The starting design was a 90-residue minibinder directed at NADPH-dependent FMN reductase family protein 3 from Achromobacter. All structures and outcomes described here were computed, and none came from an experiment.

Target sequence: MHALIVVAHPDQASLTHAIADHVAQGVAASGPQHSFEFADLASEAFDPRFTQADVALHLTKEDPPADVAAEHARIDRADALVLVYPVHWWSFPALLKGWIDRVFTNGWAYDAHPDVGVVKKLQRLQVHLIASGGADMRTYARHGYFGAMKTQIDHGIFGYCGARVATSDLLVSSDAGYPSSHLDAAQAIGKRIFAAQQ

Starting design: SSSDIFNHSFLSYIEEFIIIILEEVKLSSADKKQLKKILKFVRKLKKEEELSEEEKKELKKALKDLVKILIKNGKGDYDSVDYIKYVAKA

Predicted starting complex, target first:
Amino acid sequence: MHALIVVAHPDQASLTHAIADHVAQGVAASGPQHSFEFADLASEAFDPRFTQADVALHLTKEDPPADVAAEHARIDRADALVLVYPVHWWSFPALLKGWIDRVFTNGWAYDAHPDVGVVKKLQRLQVHLIASGGADMRTYARHGYFGAMKTQIDHGIFGYCGARVATSDLLVSSDAGYPSSHLDAAQAIGKRIFAAQQ
Amino acid sequence: SSSDIFNHSFLSYIEEFIIIILEEVKLSSADKKQLKKILKFVRKLKKEEELSEEEKKELKKALKDLVKILIKNGKGDYDSVDYIKYVAKA
């Protein structure tokens, strides 16, 4: 089985990249039949800007821009989608949000019809969310940010498209053993992504 | 296992929320004792790699009791309550 590991951080020496690398090590360790691929959005210079071409794709459901079509092909060949990112403003960083905005399109991720409403199209896809937060868990608990993130992202994006969120971890800098404990957690996630059917 | 809402992050979130309530909300001795019991239970579950179906059921019941205590004490409008209600119902 194949995992697409999406990394959204501008610094290749970041903890975000180290977490993504440990997920990949876990996937490789889970069996010789399993593979992975990185989508490093920053180093690939993915354009997060939603323009008139993206509006046209939303309306017509046809002829995606070449960069969007390439991302569709990456996800279409994957069994698992893993997103690795820092929490920005209790959500995705702008680069990852723009990737979602432009890639998770009408006609590919879901299909909106006047007659039947919305048809979900990503039921085959399992999603793994690995967010790293600089604020402590008390901040998330005090302000309801934990639940807001789950509602907006897990349910509002992936649930809306029919994708199953199999993992949704918030790794905070106040965790015991930080930062190495986050790397160990990432490797454990990678080992179990394709092991769940035993 | 697959799609487990009751992972370590969730349990840490609930732990911190109960601690905030115990620090900031004026509670009867009975309600304080019940919240401390729920807190002990959550801390026990945090030590486990994976929760059993019985433990998930017990946790959902504890979350419902937590929400009842908050409503009883006029704190049903805390920002975290809506998500806890949602999870307890699922």
């Amino acid at each position: 089985m194949h995992a697409l590991i999406v990394v959204a951080h501008p610094d290749q020496a970041s903890l975000t990249h180290a977490i993504a690398d440990h997920v990949a090590q876990g996937v490789a360790a889970s069996g010789p039949q399993h593979s992975f691929e990185f989508a490093d959005l920053a180093s690939e210079a993915f354009d997060p800007r939603f323009t008139q071409a993206d509006v046209a794709l939303h309306l017509t459901k046809e002829d995606p821009p070449a960069d969007v079509a390439a991302e569709h092909a990456r996800i279409d060949r994957a069994d698992a989608l893993v997103l690795v990112y820092p929490v920005h403003w209790w959500s995705f960083p702008a680069l990852l949000k723009g990737w979602i905005d432009r890639v998770f399109t009408n006609g590919w991720a879901y299909d909106a019809h006047p007659d039947v409403g919305v048809v979900k199209k990503l039921q085959r896809l399992q999603v793994h969310l690995i967010a790293s937060g600089g604020a402590d868990m008390r901040t998330y608990a005090r302000h309801g940010y934990f639940g807001a993130m789950k509602t907006q992202i897990d349910h509002g994006i992936f649930g809306y498209c029919g994708a199953r969120v199999a993992t949704s971890d918030l790794l905070v800098s106040s965790d015991a053993g930080y930062p190495s404990s986050h790397l160990d957690a990432a490797q454990a996630i990678g080992k179990r992504i394709f092991a769940a059917q035993q | 296992s697959s799609s487990d809402i009751f992972n370590h992050s969730f349990l840490s979130y609930i732990e911190e929320f109960i601690i905030i309530i115990l620090e900031e909300v004026k509670l009867s001795s009975a309600d304080k004792k019940q919240l401390k019991k729920i807190l002990k239970f959550v801390r026990k579950l945090k030590k486990e790699e994976e929760l059993s179906e019985e433990e998930k059921k017990e946790l959902k019941k504890a979350l419902k009791d937590l929400v009842k205590i908050l409503i009883k004490n006029g704190k049903g409008d805390y920002d975290s309550v809506d998500y806890i209600k949602y999870v307890a119902k699922a």

The binder met the target with helices 1 and 4 and its N-terminal loop. Asn7 and Ser9 hydrogen-bonded to a target strand spanning Ser168 to Leu170. Helix 1 lay across target Met137, Ala141 and Phe146, ending in salt bridges to target Arg138 and Arg142, while helix 4 reached toward target Lys150 and His155. Each trial modified the parent, meaning the best design so far; substituted positions always belong to the binder.

## Trial 1

In S3D+Y13S+E16D+I19D, the replaced Tyr13 had packed against target Met137, Ala141 and Phe146, and Glu16 against target Met137 and Arg138. Ser3 had grazed target Val165 and Ala166, and Ile19 target Arg138. Carrying these substitutions, the design was probably a far weaker binder than the parent. No reliable pose emerged. Shortening both Tyr13 and Glu16 may have uncovered the target's hydrophobic patch.

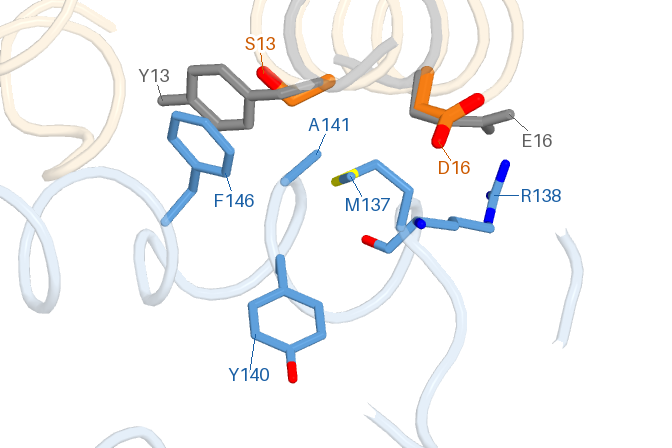
Y13S+E16D overlaid on the parent's pose near target Met137, Arg138 and Phe146, with old side chains gray, new ones orange and target residues blue. Only one of the repeated predictions is pictured each time, with dashes for its possible hydrogen bonds; the text goes by what most predictions agree on, which may be fewer bonds.

## Trial 2

S2K+S12D+I19L+Y83S replaced Tyr83, which lay against target Phe146, Gly147 and Lys150, and Ser12, which met target Met137. Ile19 skimmed target Arg138, and Ser2 had no stable contact. The binder with these substitutions was predicted to underperform the parent. Ser83 retained only target Gly147, and Asp12 sat near the like-charged target Asp175. Lost aromatic packing and repulsion plausibly outweighed small gains elsewhere, including a backbone hydrogen bond from Asp4 to target Val165.

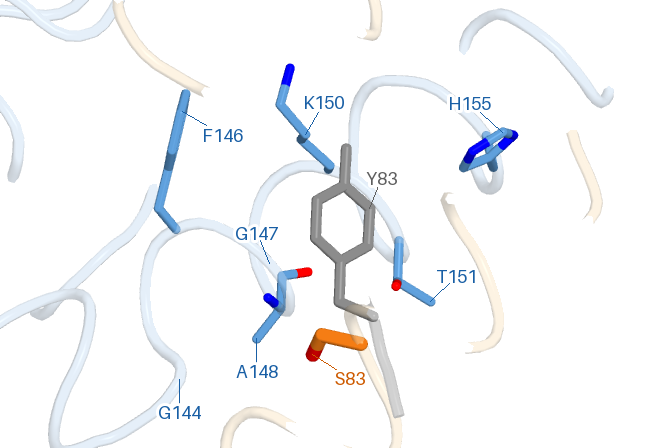
Y83S beside target Phe146, Gly147 and Lys150.

## Trial 3

Before D4E+D79A+D82Q, Asp4 brushed target Ala166, Asp79 rested on target His143, and Asp82 had no lasting contact. According to the prediction, the substitutions made the binder better at holding the target, and the variant became the parent. The longer Glu4 packed against target Ala166, Ala79 only grazed target His143 and Gly144, and Gln82 stayed free. Added reach or the removal of acidic groups from helix 4 may have helped, but these effects were not separated.

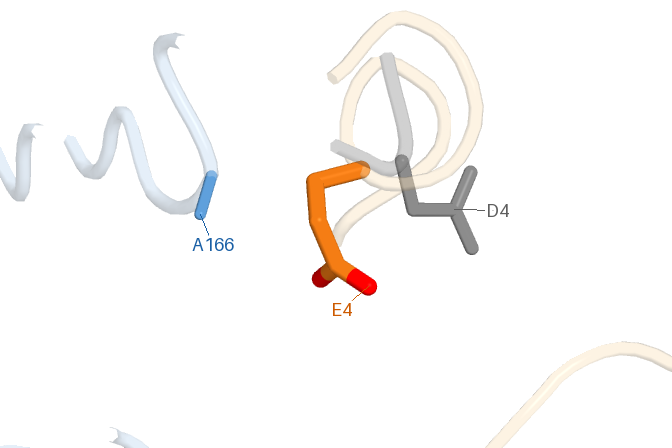
D4E beside target Ala166.

## Trial 4

Among the residues replaced in K56I+S80N+I84L+A90Q, only Ser80 engaged the target, through a hydrogen bond to the backbone of target Ala141. Carrying this set, the design was probably a stronger binder than the parent, and it was carried forward. Asn80 preserved the bond, and the other new residues made no stable contact. Glu4 gained a salt bridge to target Arg164, while Phe17 loosened from target Ala141 and Glu24 lost a bridge to target Arg138. The contacts did not clearly explain the improvement.

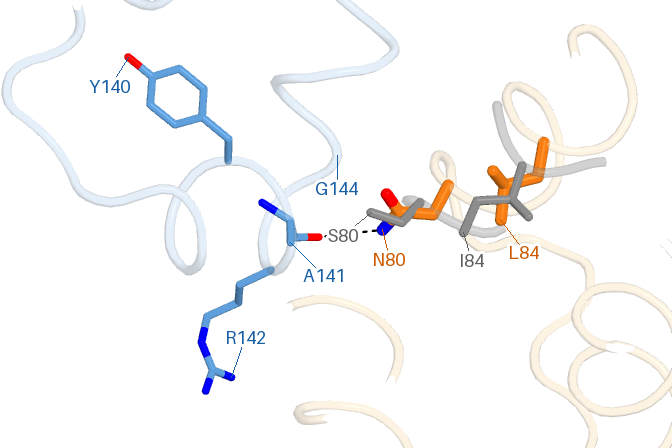
S80N+I84L near target Ala141, Arg142 and Gly144.

## Trial 5

E4D+I21V+K26D+I56K shortened Glu4, which paired with target Arg164 and packed on target Ala166; the other positions had no stable contacts. The binder with these substitutions roughly matched the parent in the prediction, and the parent was retained. Asp4 lost the salt bridge and only brushed target Ala166, suggesting that the bridge was dispensable or its loss was offset.

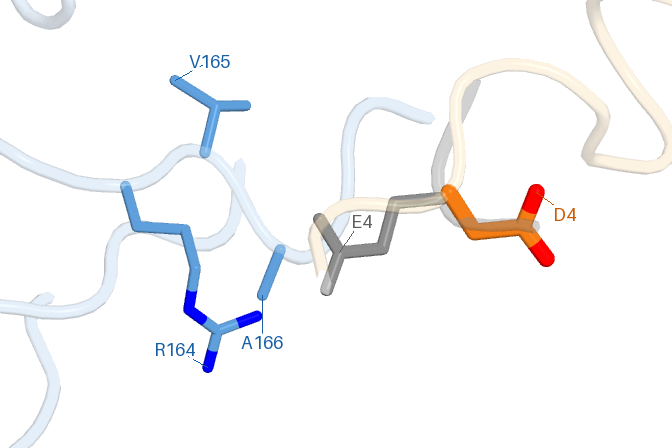
E4D near target Arg164 and Ala166.

## Trial 6

S9N+S12W+I20Q+E24W altered much of helix 1. Ser9 had packed against target Phe146 and Leu170 and hydrogen-bonded to the latter's backbone, while Ser12 touched target Met137. Ile20 had rested on target Arg138, Ala141 and Arg142, and Glu24 paired with that last arginine. According to the prediction, the set made the binder much worse at holding the target. The pose became uncertain, perhaps through crowding at the small serine sites and loss of hydrophobic and charged contacts.

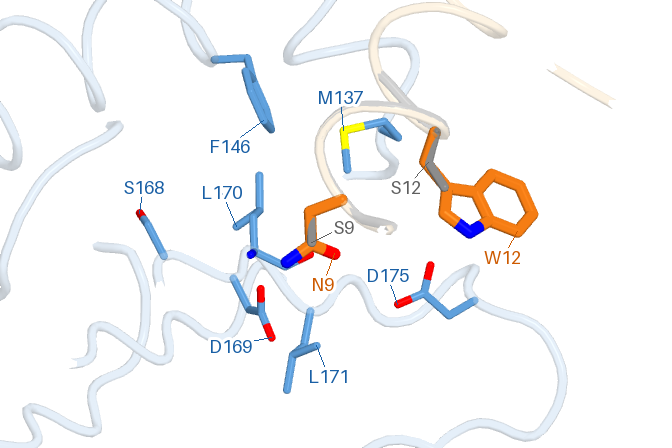
S9N+S12W overlaid on the parent's pose near target Met137, Phe146 and Leu170.

## Trial 7

N7G+S9G+Y13E+E24I replaced Asn7, which hydrogen-bonded to target Asp169 and the backbone of target Ser168, and Ser9, the partner of target Leu170. It also replaced Tyr13 on the hydrophobic patch and Glu24 at target Arg142. Carrying these substitutions, the design was probably a far weaker binder than the parent. No dependable pose was found. Glycine offers no side-chain hydrogen bonds, and glutamate likely suited the patch poorly.

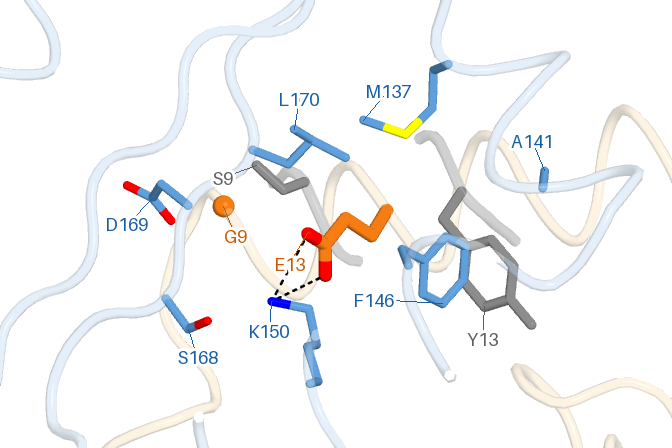
Y13E+S9G near target Met137, Phe146 and Leu170.

## Trial 8

In S12L+E16K+E23D+Y83E, the original Ser12 and Glu16 touched target Met137, Glu16 and Glu23 engaged target Arg138, and Tyr83 covered target Phe146, Gly147 and Lys150. The binder with this set was predicted to fall far short of the parent. It could not be placed confidently. Lys16 may have repelled target Arg138, while Glu83 could not supply a ring's packing surface.

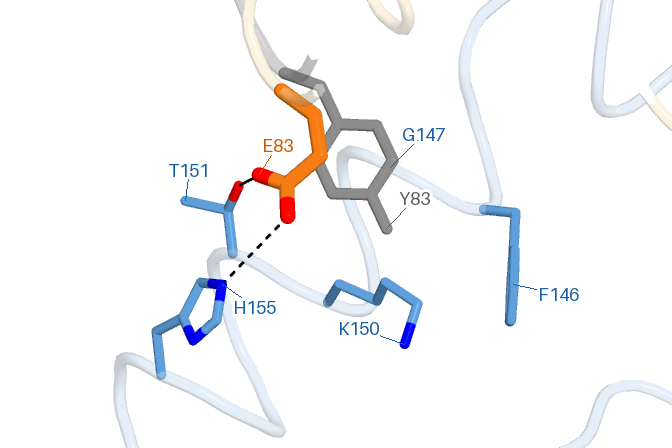
Y83E near target Phe146, Gly147 and Lys150.

## Trial 9

E4D+S9P+F17A changed Glu4 at target Arg164, Ser9 at target Phe146 and Leu170, and Phe17, which now only skimmed target Ala141. According to the prediction, the set made the binder much worse at holding the target. Pro9 kept the packing but lost the hydrogen bond, and Asp4 lost its salt bridge. Despite new contacts elsewhere, Ile20 and Asn80 both released target Ala141. Since E4D had been tolerated in trial 5, S9P and F17A were the likelier causes.

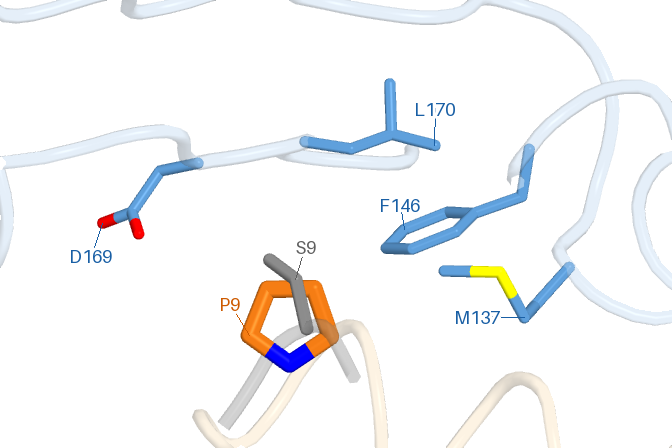
S9P beside target Phe146 and Leu170.

## Trial 10

Y13F+E16D+F17R+E23Q altered Tyr13 on the hydrophobic patch, Phe17 beside target Ala141, and Glu16 and Glu23, both at target Arg138. Carrying them, the design was probably a much weaker binder than the parent. No trustworthy pose resulted. The aromatic ring at position 13 was thus insufficient by itself; losing an acid and adding an arginine near the target's arginines may have been costly.

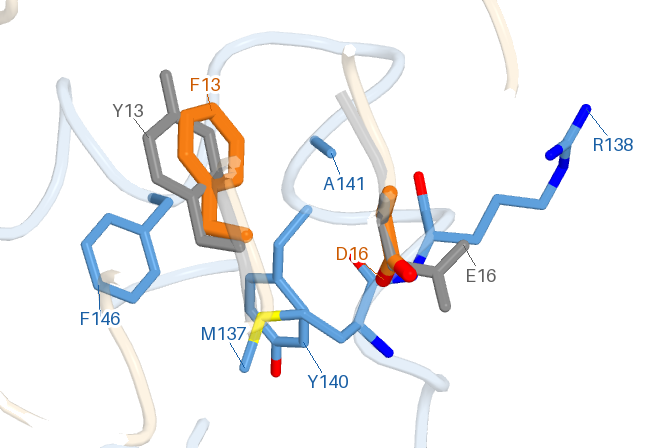
Y13F+E16D overlaid on the parent's pose near target Met137, Arg138 and Phe146.

## Trial 11

Before I20L+K26N+Y86M, Ile20 packed against target Arg138, Ala141 and Arg142, Tyr86 lay on target His155, and Lys26 had no stable contact. The binder with these substitutions was expected to roughly match the parent, which was kept. Leu20 reproduced the isoleucine's contacts, as suits a similarly sized aliphatic residue. Met86 merely grazed target Thr151, suggesting that the histidine contact contributed little.

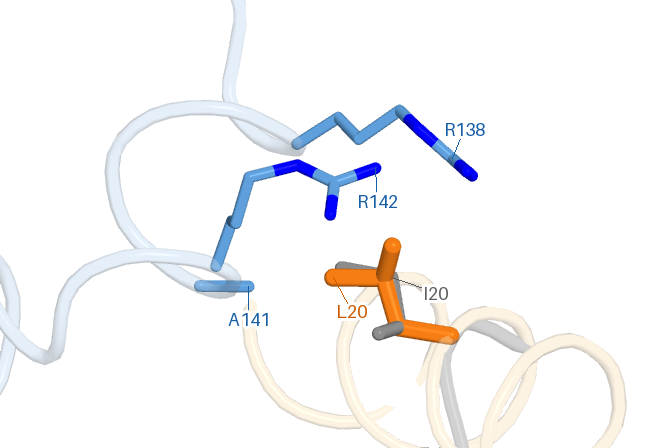
I20L against target Arg138, Ala141 and Arg142.

## Trial 12

S9R+Y13S+E16D+N80E replaced Ser9 and Asn80, hydrogen-bonded to the backbones of target Leu170 and Ala141 respectively, along with Tyr13 and Glu16 over target Met137. According to the prediction, the set made the binder far worse at holding the target. Its position was unresolved. Arginine may have been too large for position 9, and glutamate cannot normally donate a side-chain hydrogen bond as asparagine can.

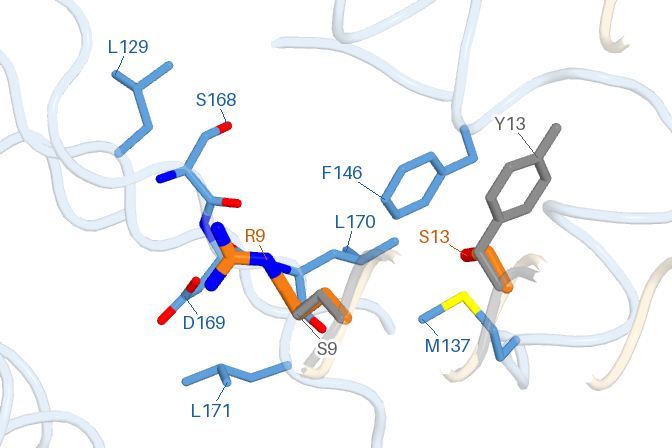
S9R+Y13S overlaid on the parent's pose near target Met137, Phe146 and Leu170.

## Trial 13

In E4A+F10W+E16G+F17M, the outgoing residues were Glu4 at target Arg164, Phe10 on target Phe146, Glu16 on target Met137 and Arg138, and Phe17 near target Ala141. Carrying this set, the design was probably a far weaker binder than the parent. Trp10 still met target Phe146, but Ala4 formed no salt bridge, Gly16 lost its packing, and Ile20 left target Ala141. Glycine may also have destabilized helix 1.

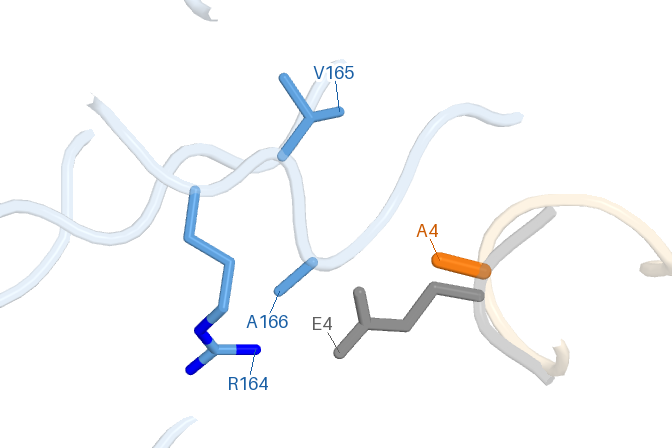
E4A near target Arg164, Val165 and Ala166.

## Trial 14

N7E+I20Y+A79V+Y83W replaced Asn7 at target Ser168 and Asp169, Ile20 against target Arg138, Ala141 and Arg142, Ala79 near target Gly144, and Tyr83 over target Phe146, Gly147 and Lys150. The binder with these substitutions was predicted to underperform the parent by a wide margin. No pose was convincing. Glu7 may have repelled target Asp169, and the larger side chains may have crowded the interface.

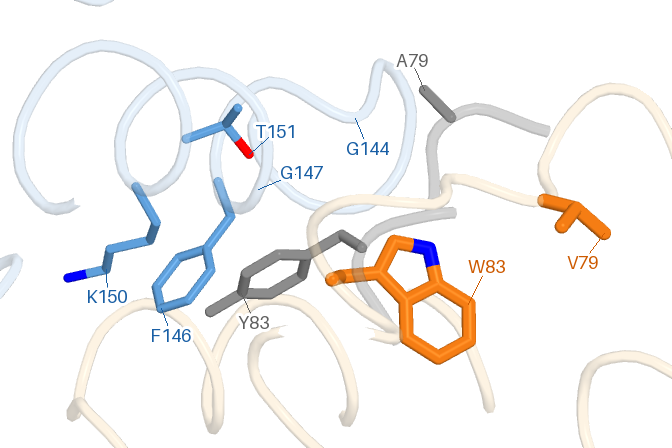
Y83W+A79V overlaid on the parent's pose near target Gly144, Phe146 and Lys150.

## Trial 15

Before E4Y+F17A+Y86Q, Glu4 engaged target Arg164 and Ala166, Phe17 brushed target Ala141, and Tyr86 rested on target His155. According to the prediction, the set made the binder worse at holding the target. Tyr4 spread along target Val165 to Ser168 without a salt bridge, and Gln86 had no stable contact. As in trial 9, which also included F17A, Ile20 and Asn80 released target Ala141. Phe17 may therefore have helped position the helices despite its slight direct contact.

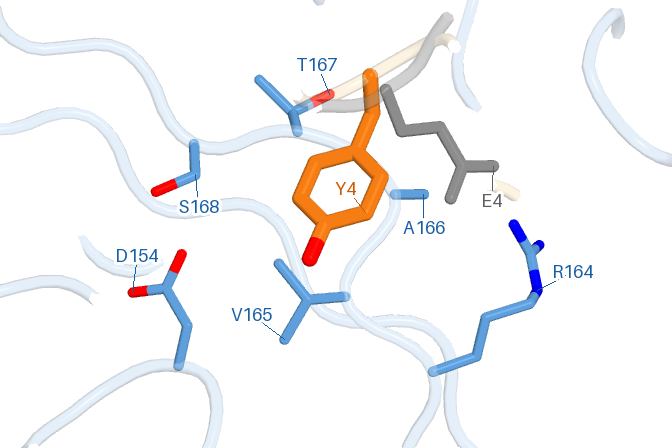
E4Y along target Val165, Ala166, Thr167 and Ser168.

## Trial 16

S9E+Y13I+E23Y+E24Y replaced Ser9 at target Leu170, Tyr13 on the hydrophobic patch, and Glu23 and Glu24, paired with target Arg138 and Arg142 respectively. Carrying these substitutions, the design was probably a far weaker binder than the parent. No credible pose remained, plausibly because polar anchoring was disrupted at both ends of the contact surface of helix 1.

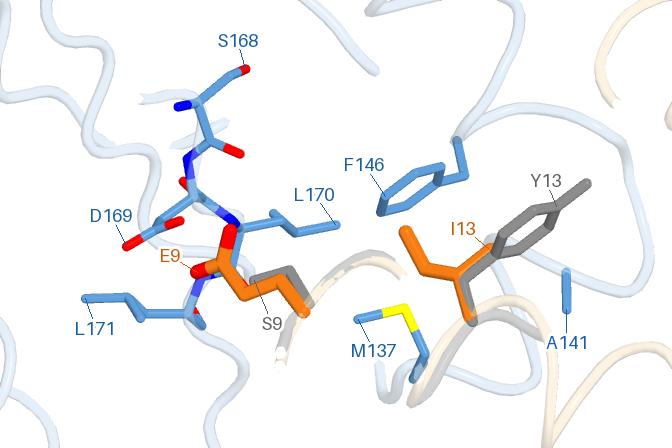
S9E+Y13I overlaid on the parent's pose near target Met137, Phe146 and Leu170.

## Final design and target preferences

The best design arose in trial 4 and carried D4E+K56I+D79A+S80N+D82Q+I84L+A90Q. It had a confidently modelled interface and was predicted to bind far better than the starting design.

Final sequence: SSSEIFNHSFLSYIEEFIIIILEEVKLSSADKKQLKKILKFVRKLKKEEELSEEEIKELKKALKDLVKILIKNGKGDYANVQYLKYVAKQ

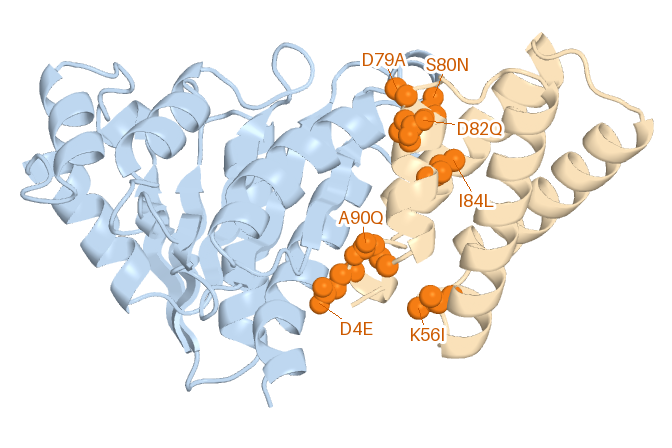
The final complex, with the target pale blue, the binder pale orange and side chains differing from the start as orange spheres.

Because substitutions were always combined, preferences at single positions remain inferences. The predictions favored aromatic cover of the target's Met137, Ala141 and Phe146 patch, supplied by binder Phe10, Tyr13 and Tyr83. They also favored small polar residues at the target strand, namely Asn7 and Ser9, and a small neutral residue at position 12. Facing target Arg138 and Arg142, they favored glutamates at positions 16, 23 and 24, with isoleucine or leucine at 20. Serine and asparagine at 80 both bonded to the backbone of target Ala141, and Phe17 appeared worth retaining as support. Positions 4 and 86 seemed more forgiving.

The predictions disfavored every set that changed Ser9, Tyr13, Glu16, Phe17 or Tyr83. They also argued against acids near target Asp169 or Asp175, positive charges near the target's arginines, and added bulk at closely packed sites.